# Side-chain swaps in a helical minibinder against O43061

The target was the protein with UniProt accession O43061: YNHSPEIQRSVYTLTGLAPSSKMAFVTMLTVRAANGENEVENTQQDWYYNSTRLLVHRLVKFKPTKSKYPVVVLAMKGIDQWKLDQLQEDGAIVKVVDPLYAHEVVDDVNDIALLDSRWSMMFTKLRVFEMYEYDRICFLDSDILPIKKMDKVFDVHQLSYSKDSVLFPPTLFYKPRRSIFWRRFTEEFAAYGLTRDDLYPYVFAAVSDPGMWHETPPPFKDYFNAGLFVFKPLKAHYKRLMALARFPKLYDNANMMEQSLLNFAYNSAGAFPWESLDWTFNGLWARKNDLPYLKAVHGKHWQPEGSLGYDEDTSKLWWDAFQEMQTYHDQQRNADLY

The starting design was a minibinder of 99 residues: SVSRLISEASLLLYLAAWLIRRAERLLKEGDFEEALEWLERALRLLQSALDLIREALELARQLGDEDLIQSAEQLIREAEDLLRKAEELIQDARQLAES

The predicted pose of the binder on its target:
């Protein structure tokens, strides 16, 4: 197999940089126990809330990484109001969303028998594809820490595929083409009556996910990480994603539901190939040698050193950033008293 | 409780995966003896994790809790994948050290 971005682009046409008038960074705040238990029961701290605040601080207030674009926090219904109020005071636009449960998304619940409870709401991330008020969104998982300016992540292309059929299967040689689930999807989606002009041009860009092991720079893998992606919200693409999501037999063999869905939907061999972003925008399993190049590090670095395999220098970087944010807020409180 | 066993096992699997990744890098750098030490640690963590997961699965089945059963079964599959990887790397390391 060839892993080159140039091979990926052989099947689609670049139509130039996407026009931009309304761009936003969007992240999601959820309440989820890592092992199926409530996070509050297991810890003194809500580290997802803490990391969301840090991400907002880094994009809104911290001059070395500050963005000129708004930051939106999609907060799952049920998050304490005081957390939402604090995020808004921090400078985020806060929007409350209803969760999307796997049993509401999937056509046959027997097809999700391998899902565990921690994954039941993982489709809630798909709510970001409904934010049509923006021309382009960069979605970030809340455990991403900007360490350099991020705004060039929006320098992506409008894409158009040269094939005539919008139902072109993701591959000519693999089982989805012969699957009853692929047939059911194509019949349902065709009934929507969407045209090529509804589906093209589009924007979808992400960073390759090389897994835990990597060199600097990491090797390319034709599979992207769903923790950071740039796209244009399009109604036709949201309809396609929801129609595909009904049939997990098409996309999920590893219990990575929404990441597997997105990789299937934007597969490089399919009708809507993904664009590869520079690896430095999403530093997965970042190591000391990566740090001089990275614009963002991605991981739960608040965990004890070594417990999740994170590099010592990357963990220290995260804690230094968290302490800087606390100092900023302490200084703002003291300024307000005088 | 079953959820505590699953949480502890999940942490042990994460640590084992980290050790395996580090060992793989050591093999690339030619540090075969050190790689074997890290792989042997990973195998001990994986065995401990599997013991916890099997206990959790037995208890989850006694309780009839399908969500906990599915969580434990997923962790078993993850542990088995890591075991296969570690065993392959141990074989590679021993062959390279004999060269």
């Amino acid at each position: 197999y060839n892993h080159s971005p140039e091979i990926q682009r052989s099947v689609y046409t670049l139509t130039g940089l996407a026009p931009s008038s309304k761009m936003a960074f969007v992240t999601m705040l959820t309440v989820r126990a890592a092992n199926g238990e409530n996070e509050v029961e297991n810890t003194q701290q809500d580290w997802y809330y803490n990391s969301t605040r840090l991400l907002v601080h880094r994009l809104v207030k911290f001059k070395p990484t500050k963005s000129k674009y708004p930051v939106v926090v999609l907060a799952m219904k049920g998050i304490d109001q005081w957390k939402l109020d604090q995020l808004q005071e921090d400078g985020a636009i806060v929007k409350v969303v209803d969760p999307l449960y796997a049993h509401e998304v999937v056509d046959d619940v027997n097809d999700i028998a391998l899902l565990d409870s921690r994954w039941s709401m993982m489709f809630t991330k798909l709510r970001v594809f409904e934010m049509y008020e923006y021309d382009r969104i960069c979605f970030l998982d809340s455990d991403i820490l900007p360490i350099k300016k991020m705004d060039k992540v929006f320098d992506v292309h409008q894409l158009s595929y040269s094939k005539d059929s919008v139902l072109f299967p993701p591959t000519l040689f693999y089982k989805p083409r012969r699957s009853i689930f692929w047939r059911r999807f194509t019949e349902e989606f065709a009934a929507y009556g969407l045209t090529r002009d509804d589906l093209y041009p589009y924007v979808f860009a992400a960073v390759s996910d090389p897994g835990m092991w990597h060199e600097t720079p990491p090797p390319f893998k034709d599979y992207f990480n769903a923790g950071l992606f740039v796209f244009k919200p399009l109604k036709a693409h949201y309809k396609r994603l929801m129609a595909l999501a009904r049939f997990p037999k098409l996309y999920d063999n590893a219990n990575m539901m929404e990441q597997s869905l997105l990789n299937f939907a934007y597969n490089s061999a399919g009708a809507f190939p993904w664009e590869s972003l520079d690896w430095t925008f999403n530093g997965l399993w970042a190591r000391k040698n990566d740090l001089p190049y990275l614009k963002a590090v991605h991981g739960k670095h608040w965990q004890p050193e070594g417990s999740l395999g994170y590099d010592e220098d990357t963990s220290k970087l995260w804690w230094d950033a968290f302490q800087e944010m606390q100092t900023y807020h302490d200084q703002q409180r003291n300024a307000d008293l005088y | 409780s079953v959820s505590r066993l699953i949480s502890e096992a999940s942490l042990l699997l994460y640590l084992a995966a980290w050790l395996i990744r580090r060992a793989e890098r050591l093999l690339k750098e030619g540090d075969f003896e050190e790689a074997l030490e890290w792989l042997e640690r990973a195998l001990r963590l994986l065995q401990s994790a599997l013991d916890l997961i099997r206990e959790a699965l037995e208890l989850a089945r006694q309780l009839g809790d399908e969500d906990l059963i599915q969580s434990a079964e997923q962790l078993i599959r993850e542990a088995e994948d890591l075991l296969r990887k570690a065993e392959e790397l141990i074989q590679d390391a021993r062959q390279l050290a004999e060269s």

The site of interest lay mostly on the target's helices. It included aromatic residues (Trp47, Trp82, Trp319, Phe322), polar amides (Asn50, Gln86, Gln323, Gln326) and charged side chains (Asp46, Glu305, Glu312, Lys316). All structures and outcomes here were computed, and none was measured in an experiment.

Each design was made from, and compared with, the best one so far, called the template. The first template was the starting design, which could not be placed reliably on the target.

1. S1K changed the binder's first residue, R25E reversed a charge on helix 1, and S71Y added an aromatic ring to helix 3. None of the old residues had dependable contacts. Predicted binding stayed just as poor. The binder still had no clear placement, and the swaps were dropped.

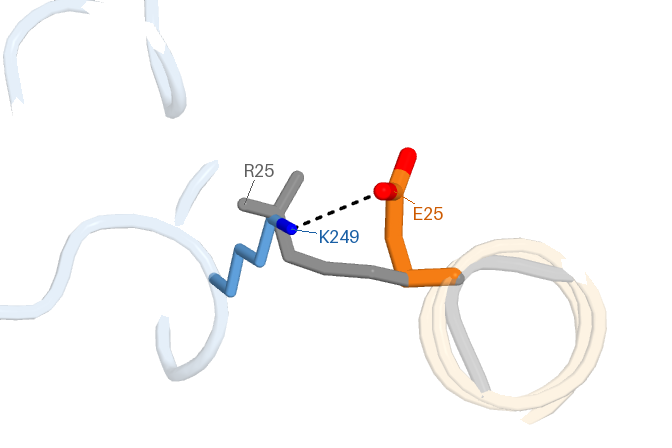
R25E near target Lys249, with the old binder laid onto the new pose, the old side chain in gray, the new one in orange and the target residue in blue. Here and below, any dashes link polar atoms that lie close in one sampled model; only those that persist from model to model count as bonds in the text.

2. L45W enlarged a hydrophobic side chain on helix 2, while S71D and Q74E added acids to helix 3, all at positions without known partners. This design was an equally poor predicted binder. No trustworthy interface appeared, so the template stood.

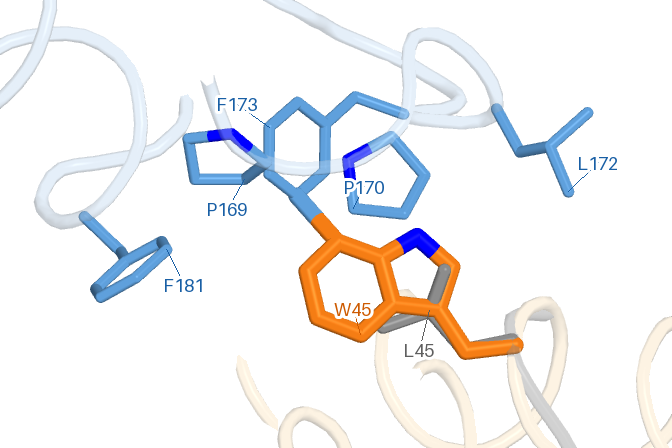
L45W near target Pro169, Pro170, Leu172, Phe173 and Phe181, with the old binder overlaid on the new pose.

3. E34S, W38E and L45Y rearranged helix 2, in effect moving an acid and an aromatic ring further along it. What the old residues touched was unknown. The swaps left predicted binding as weak as before and the placement as uncertain, and they were not kept.

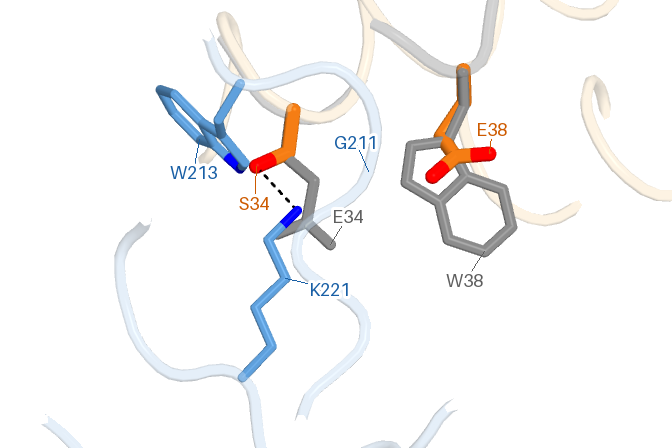
E34S and W38E near target Gly211, Trp213 and Lys221, with the old binder overlaid on the new pose.

4. L45Y came alone, replacing a leucine that had no assignable contacts. Predicted binding was again no better. A larger, more polar side chain here was apparently not enough to anchor the binder, and the starting design remained the template.

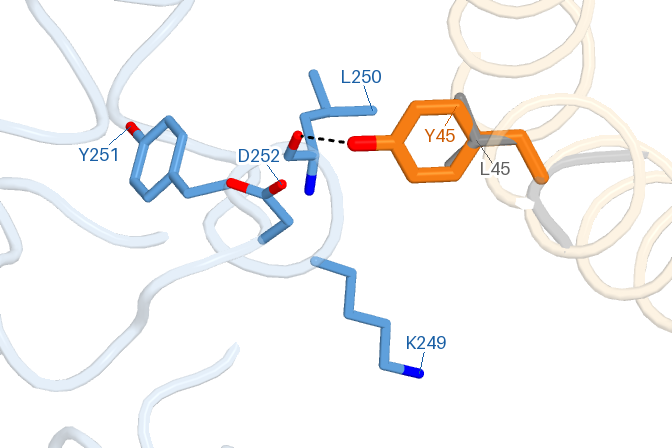
L45Y near target Lys249, Leu250, Tyr251 and Asp252, with the old binder overlaid on the new pose.

5. E8S removed an acid from helix 1, A17Q added an amide further along it, and L45W returned on helix 2. The old residues had no established partners. The result was a better predicted binder and became the template, although its placement was still too uncertain for contacts to explain why. L45W had not helped with different companions in design 2, and no single swap could be credited.

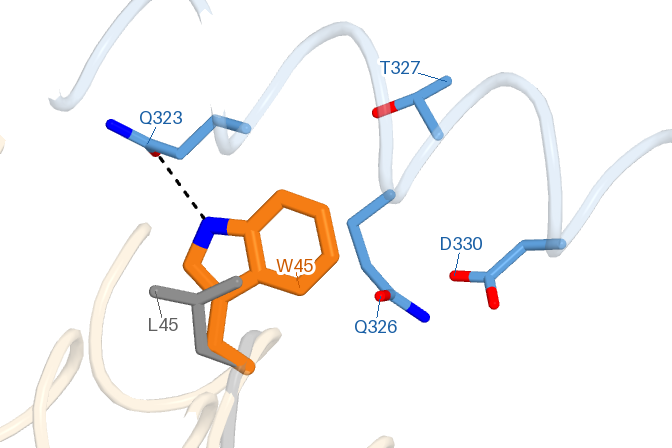
L45W near target Gln323, Gln326, Thr327 and Asp330, with the old binder overlaid on the new pose.

6. R4K and L11I made conservative changes on helix 1, and E29R reversed a charge at its far end. Contacts at all three positions were unresolved. Together the swaps were predicted to impair binding, and they were discarded. With no reliable interface before or after, the cause was unclear.

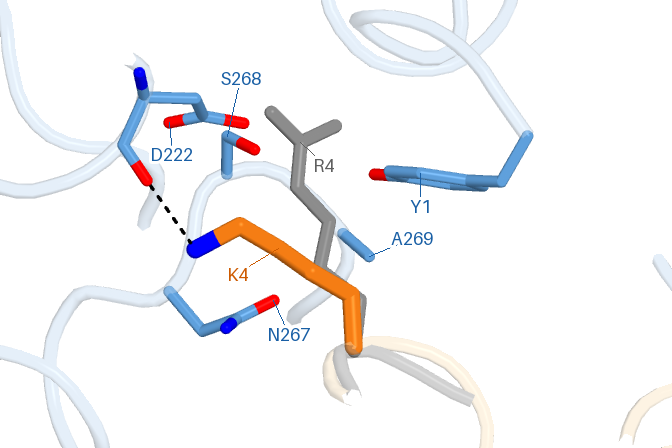
R4K near target Tyr1, Asp222 and Asn267, with the old binder overlaid on the new pose.

7. Y14F removed the hydroxyl from a helix 1 tyrosine whose partners were uncertain. Predicted binding hardly moved, and Tyr14 stayed. The hydroxyl seemed to matter little in a binder that still lacked a settled position.

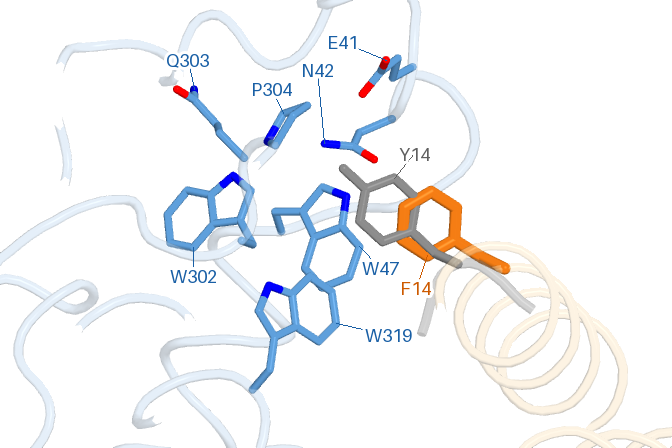
Y14F among target residues including Trp47, Trp302, Pro304 and Trp319.

8. S3Y, R4N and L15K added a ring to helix 1, removed one positive charge and put another in place of a leucine. None of the old residues had a defined contact. This was a poorer predicted binder, still without a clear placement, and it was set aside. Losing the hydrophobic Leu15 may have hurt, but that swap was not tested alone.

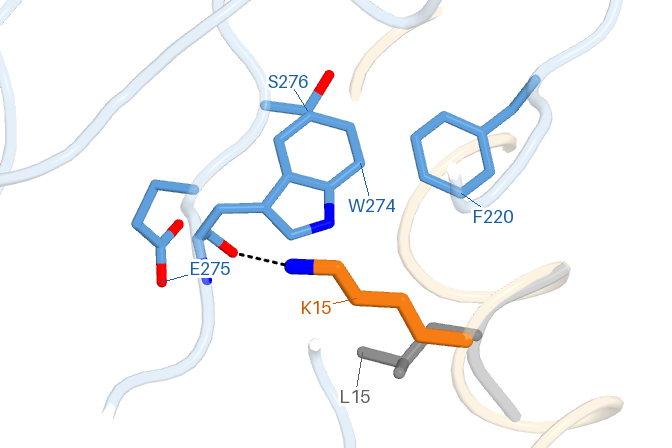
L15K near target Phe220, Trp274, Glu275 and Ser276, with the old binder overlaid on the new pose.

9. S3R and E29R put arginines at opposite ends of helix 1, and W38E exchanged a helix 2 tryptophan for an acid. The old side chains had no known partners. This design was a far better predicted binder and became the template. It now sat on the target with confidence: binder Arg3 lay against target Trp82, while Arg29 and Glu38 just grazed target Glu312 and Lys316, respectively. Complementary charges may have helped settle the orientation. However, E29R and W38E had each appeared in unsuccessful designs and S3R was never isolated, so the gain belonged to the set.

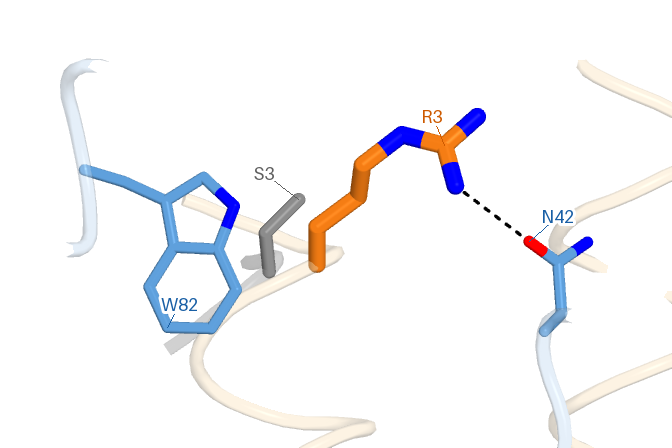
S3R beside target Asn42 and Trp82.

10. L11H and R22G both altered helix 1. Leu11 had nestled against target Gln45, Trp47, Asn50 and Phe322, while Arg22 had formed a salt bridge with target Glu312 and leaned on Lys316. The pair was predicted to impair binding severely and was rejected. The binder lost its reliable placement. Polar histidine may have suited the aromatic patch poorly, while glycine removed the bridging side chain and could have loosened the helix. Either or both could have been responsible.

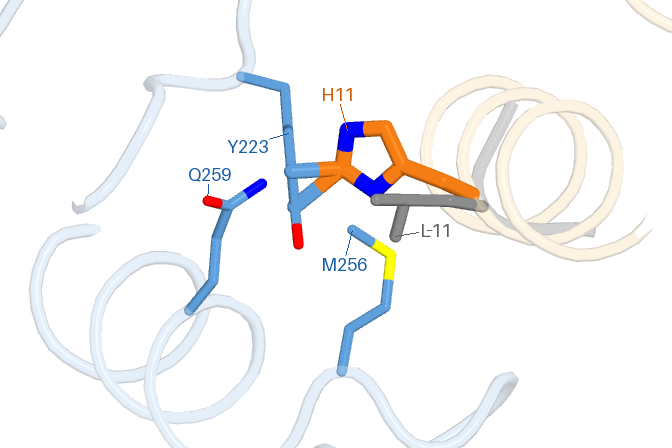
L11H near target Tyr223, Met256 and Gln259, with the old binder overlaid on the new pose.

11. L11I alone reshaped the leucine that touched target Gln45, Trp47, Asn50 and Phe322. Predicted binding was about the same, and the template was retained. Ile11 kept those partners except Gln45, which also lost its hydrogen bond to binder Ser10. Binder Arg4 and Tyr14 gained hydrogen bonds to the target backbone at Trp82 and Trp302, and Arg21 gained a salt bridge to target Glu305. The aromatic patch seemed to accept either hydrophobic isomer.

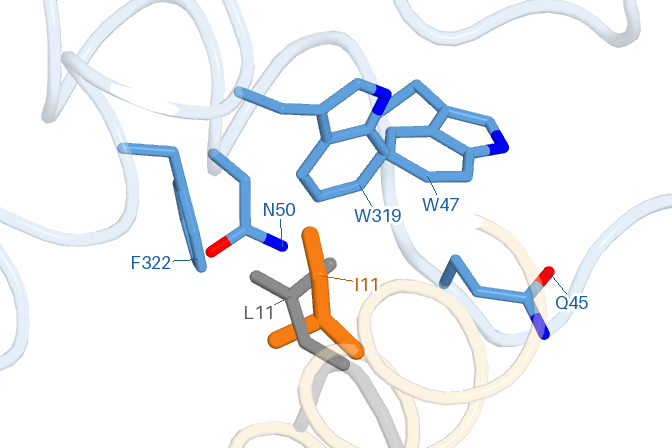
L11I with target Gln45, Trp47, Asn50, Trp319 and Phe322.

12. R4K alone replaced an arginine that rested on target Trp82 and Gln86, hydrogen bonded to Gln86 and formed a salt bridge with Glu89. The swap made little difference to predicted binding and was not adopted. Lys4 kept the Trp82 contact and the hydrogen bond but lost the bridge. Elsewhere, binder Arg3 paired with target Glu37 and Ser7 hydrogen bonded to target Glu39, while Arg25 lost its bridge to target Glu305. These gains and losses may have cancelled out.

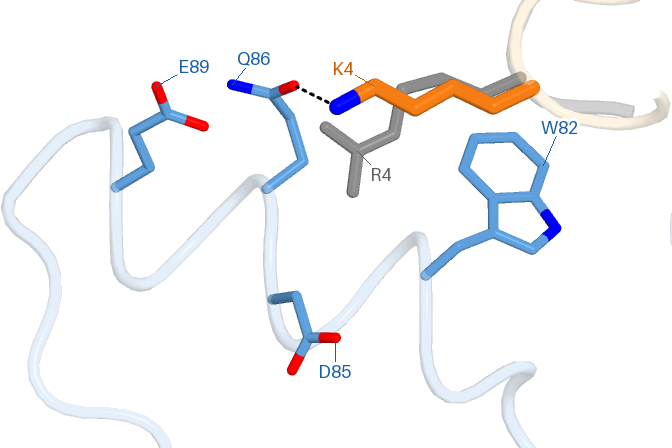
R4K with target Trp82, Asp85, Gln86 and Glu89.

13. R4K and L11I came together, replacing the arginine beside target Trp82, Gln86 and Glu89 and the leucine on the aromatic patch. The combination was predicted to improve binding and became the template. Lys4 and Ile11 made the same contacts as they had separately. Binder Ser7 gained a hydrogen bond to target Asp46, and Ser10 lost its bond to target Gln45. Since neither swap helped alone, the pair perhaps let helix 1 sit a little differently, though the contacts offered only a partial explanation. Both swaps had also been in the poorer design 6, suggesting that the surrounding sequence mattered.

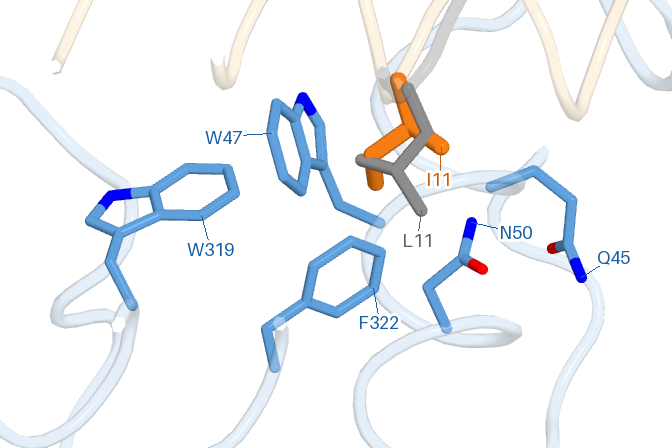
L11I in the double swap, with target Gln45, Trp47, Asn50, Trp319 and Phe322.

14. W18L and R25N shortened two helix 1 side chains. Trp18 had lain against target Glu305, Ser315, Lys316 and Trp319 and hydrogen bonded to Glu305. Arg25 had formed salt bridges with target Glu305 and Glu312. The result was a far poorer predicted binder and was not kept. Leu18 reached only Trp319, Asn25 found no lasting partner, and binder Arg22 lost its bridge to Glu312, among other shifts along the helix. Leucine lacks tryptophan's broad ring and hydrogen bond donor, and asparagine lacks arginine's reach and charge, so either loss could have contributed.

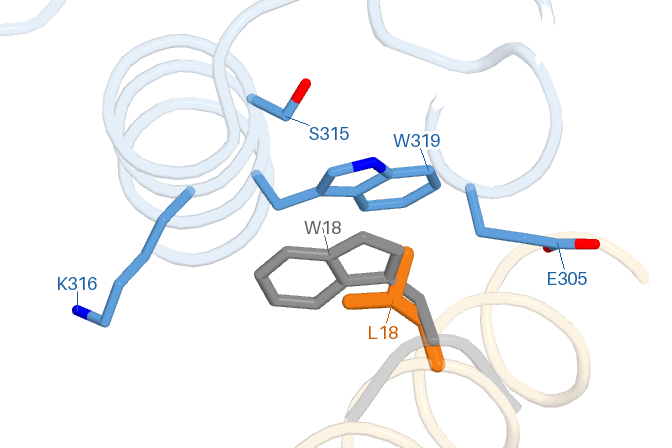
W18L with target Glu305, Ser315, Lys316 and Trp319.

Design 13 was the best overall and a far better predicted binder than the start, with a confidently modelled interface. It carried S3R, R4K, E8S, L11I, A17Q, E29R, W38E and L45W.

Its sequence was: SVRKLISSASILLYLAQWLIRRAERLLKRGDFEEALEELERALRWLQSALDLIREALELARQLGDEDLIQSAEQLIREAEDLLRKAEELIQDARQLAES

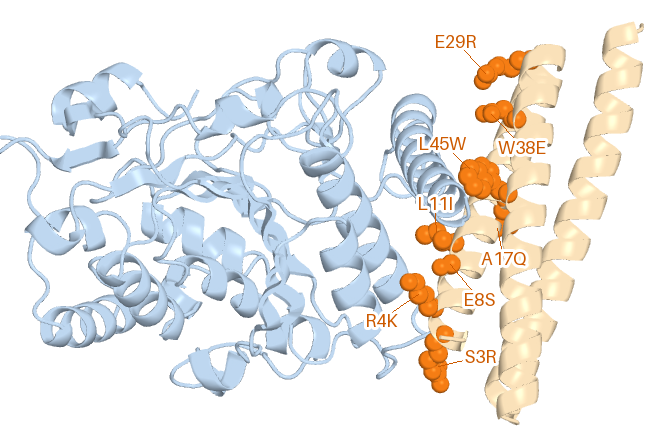
The final complex, with the target in pale blue, the binder in pale orange and side chains that differ from the start as orange spheres.

The predictions favored a binder that laid helix 1 across the site, with hydrophobic side chains in the middle. Binder Ile11, Tyr14, Leu15 and Trp18 together covered target Trp47, Trp319 and Phe322, and Trp18 also hydrogen bonded to Glu305. Alongside them, binder Leu12 and Trp45 met target Gln326, with Trp45 reaching from helix 2 to hydrogen bond to Gln323.

Toward the ends of helix 1, the predictions favored polar and positive side chains. Binder Arg3 touched target Val40, while Lys4 and Ser7 rested on target Trp82 and hydrogen bonded to Gln86 and Asp46, respectively. At the other end, binder Arg22, Arg25 and Arg29 converged on target Glu312, and Arg25 also reached Glu305.

Position 11 accepted leucine or isoleucine, with isoleucine favored alongside Lys4. The changes to avoid, each tested only as a pair, were histidine at 11 with glycine at 22, and a smaller side chain at 18 with a neutral one at 25. Both pairs disturbed the hydrophobic middle and the salt bridges at once, and both sharply weakened predicted binding.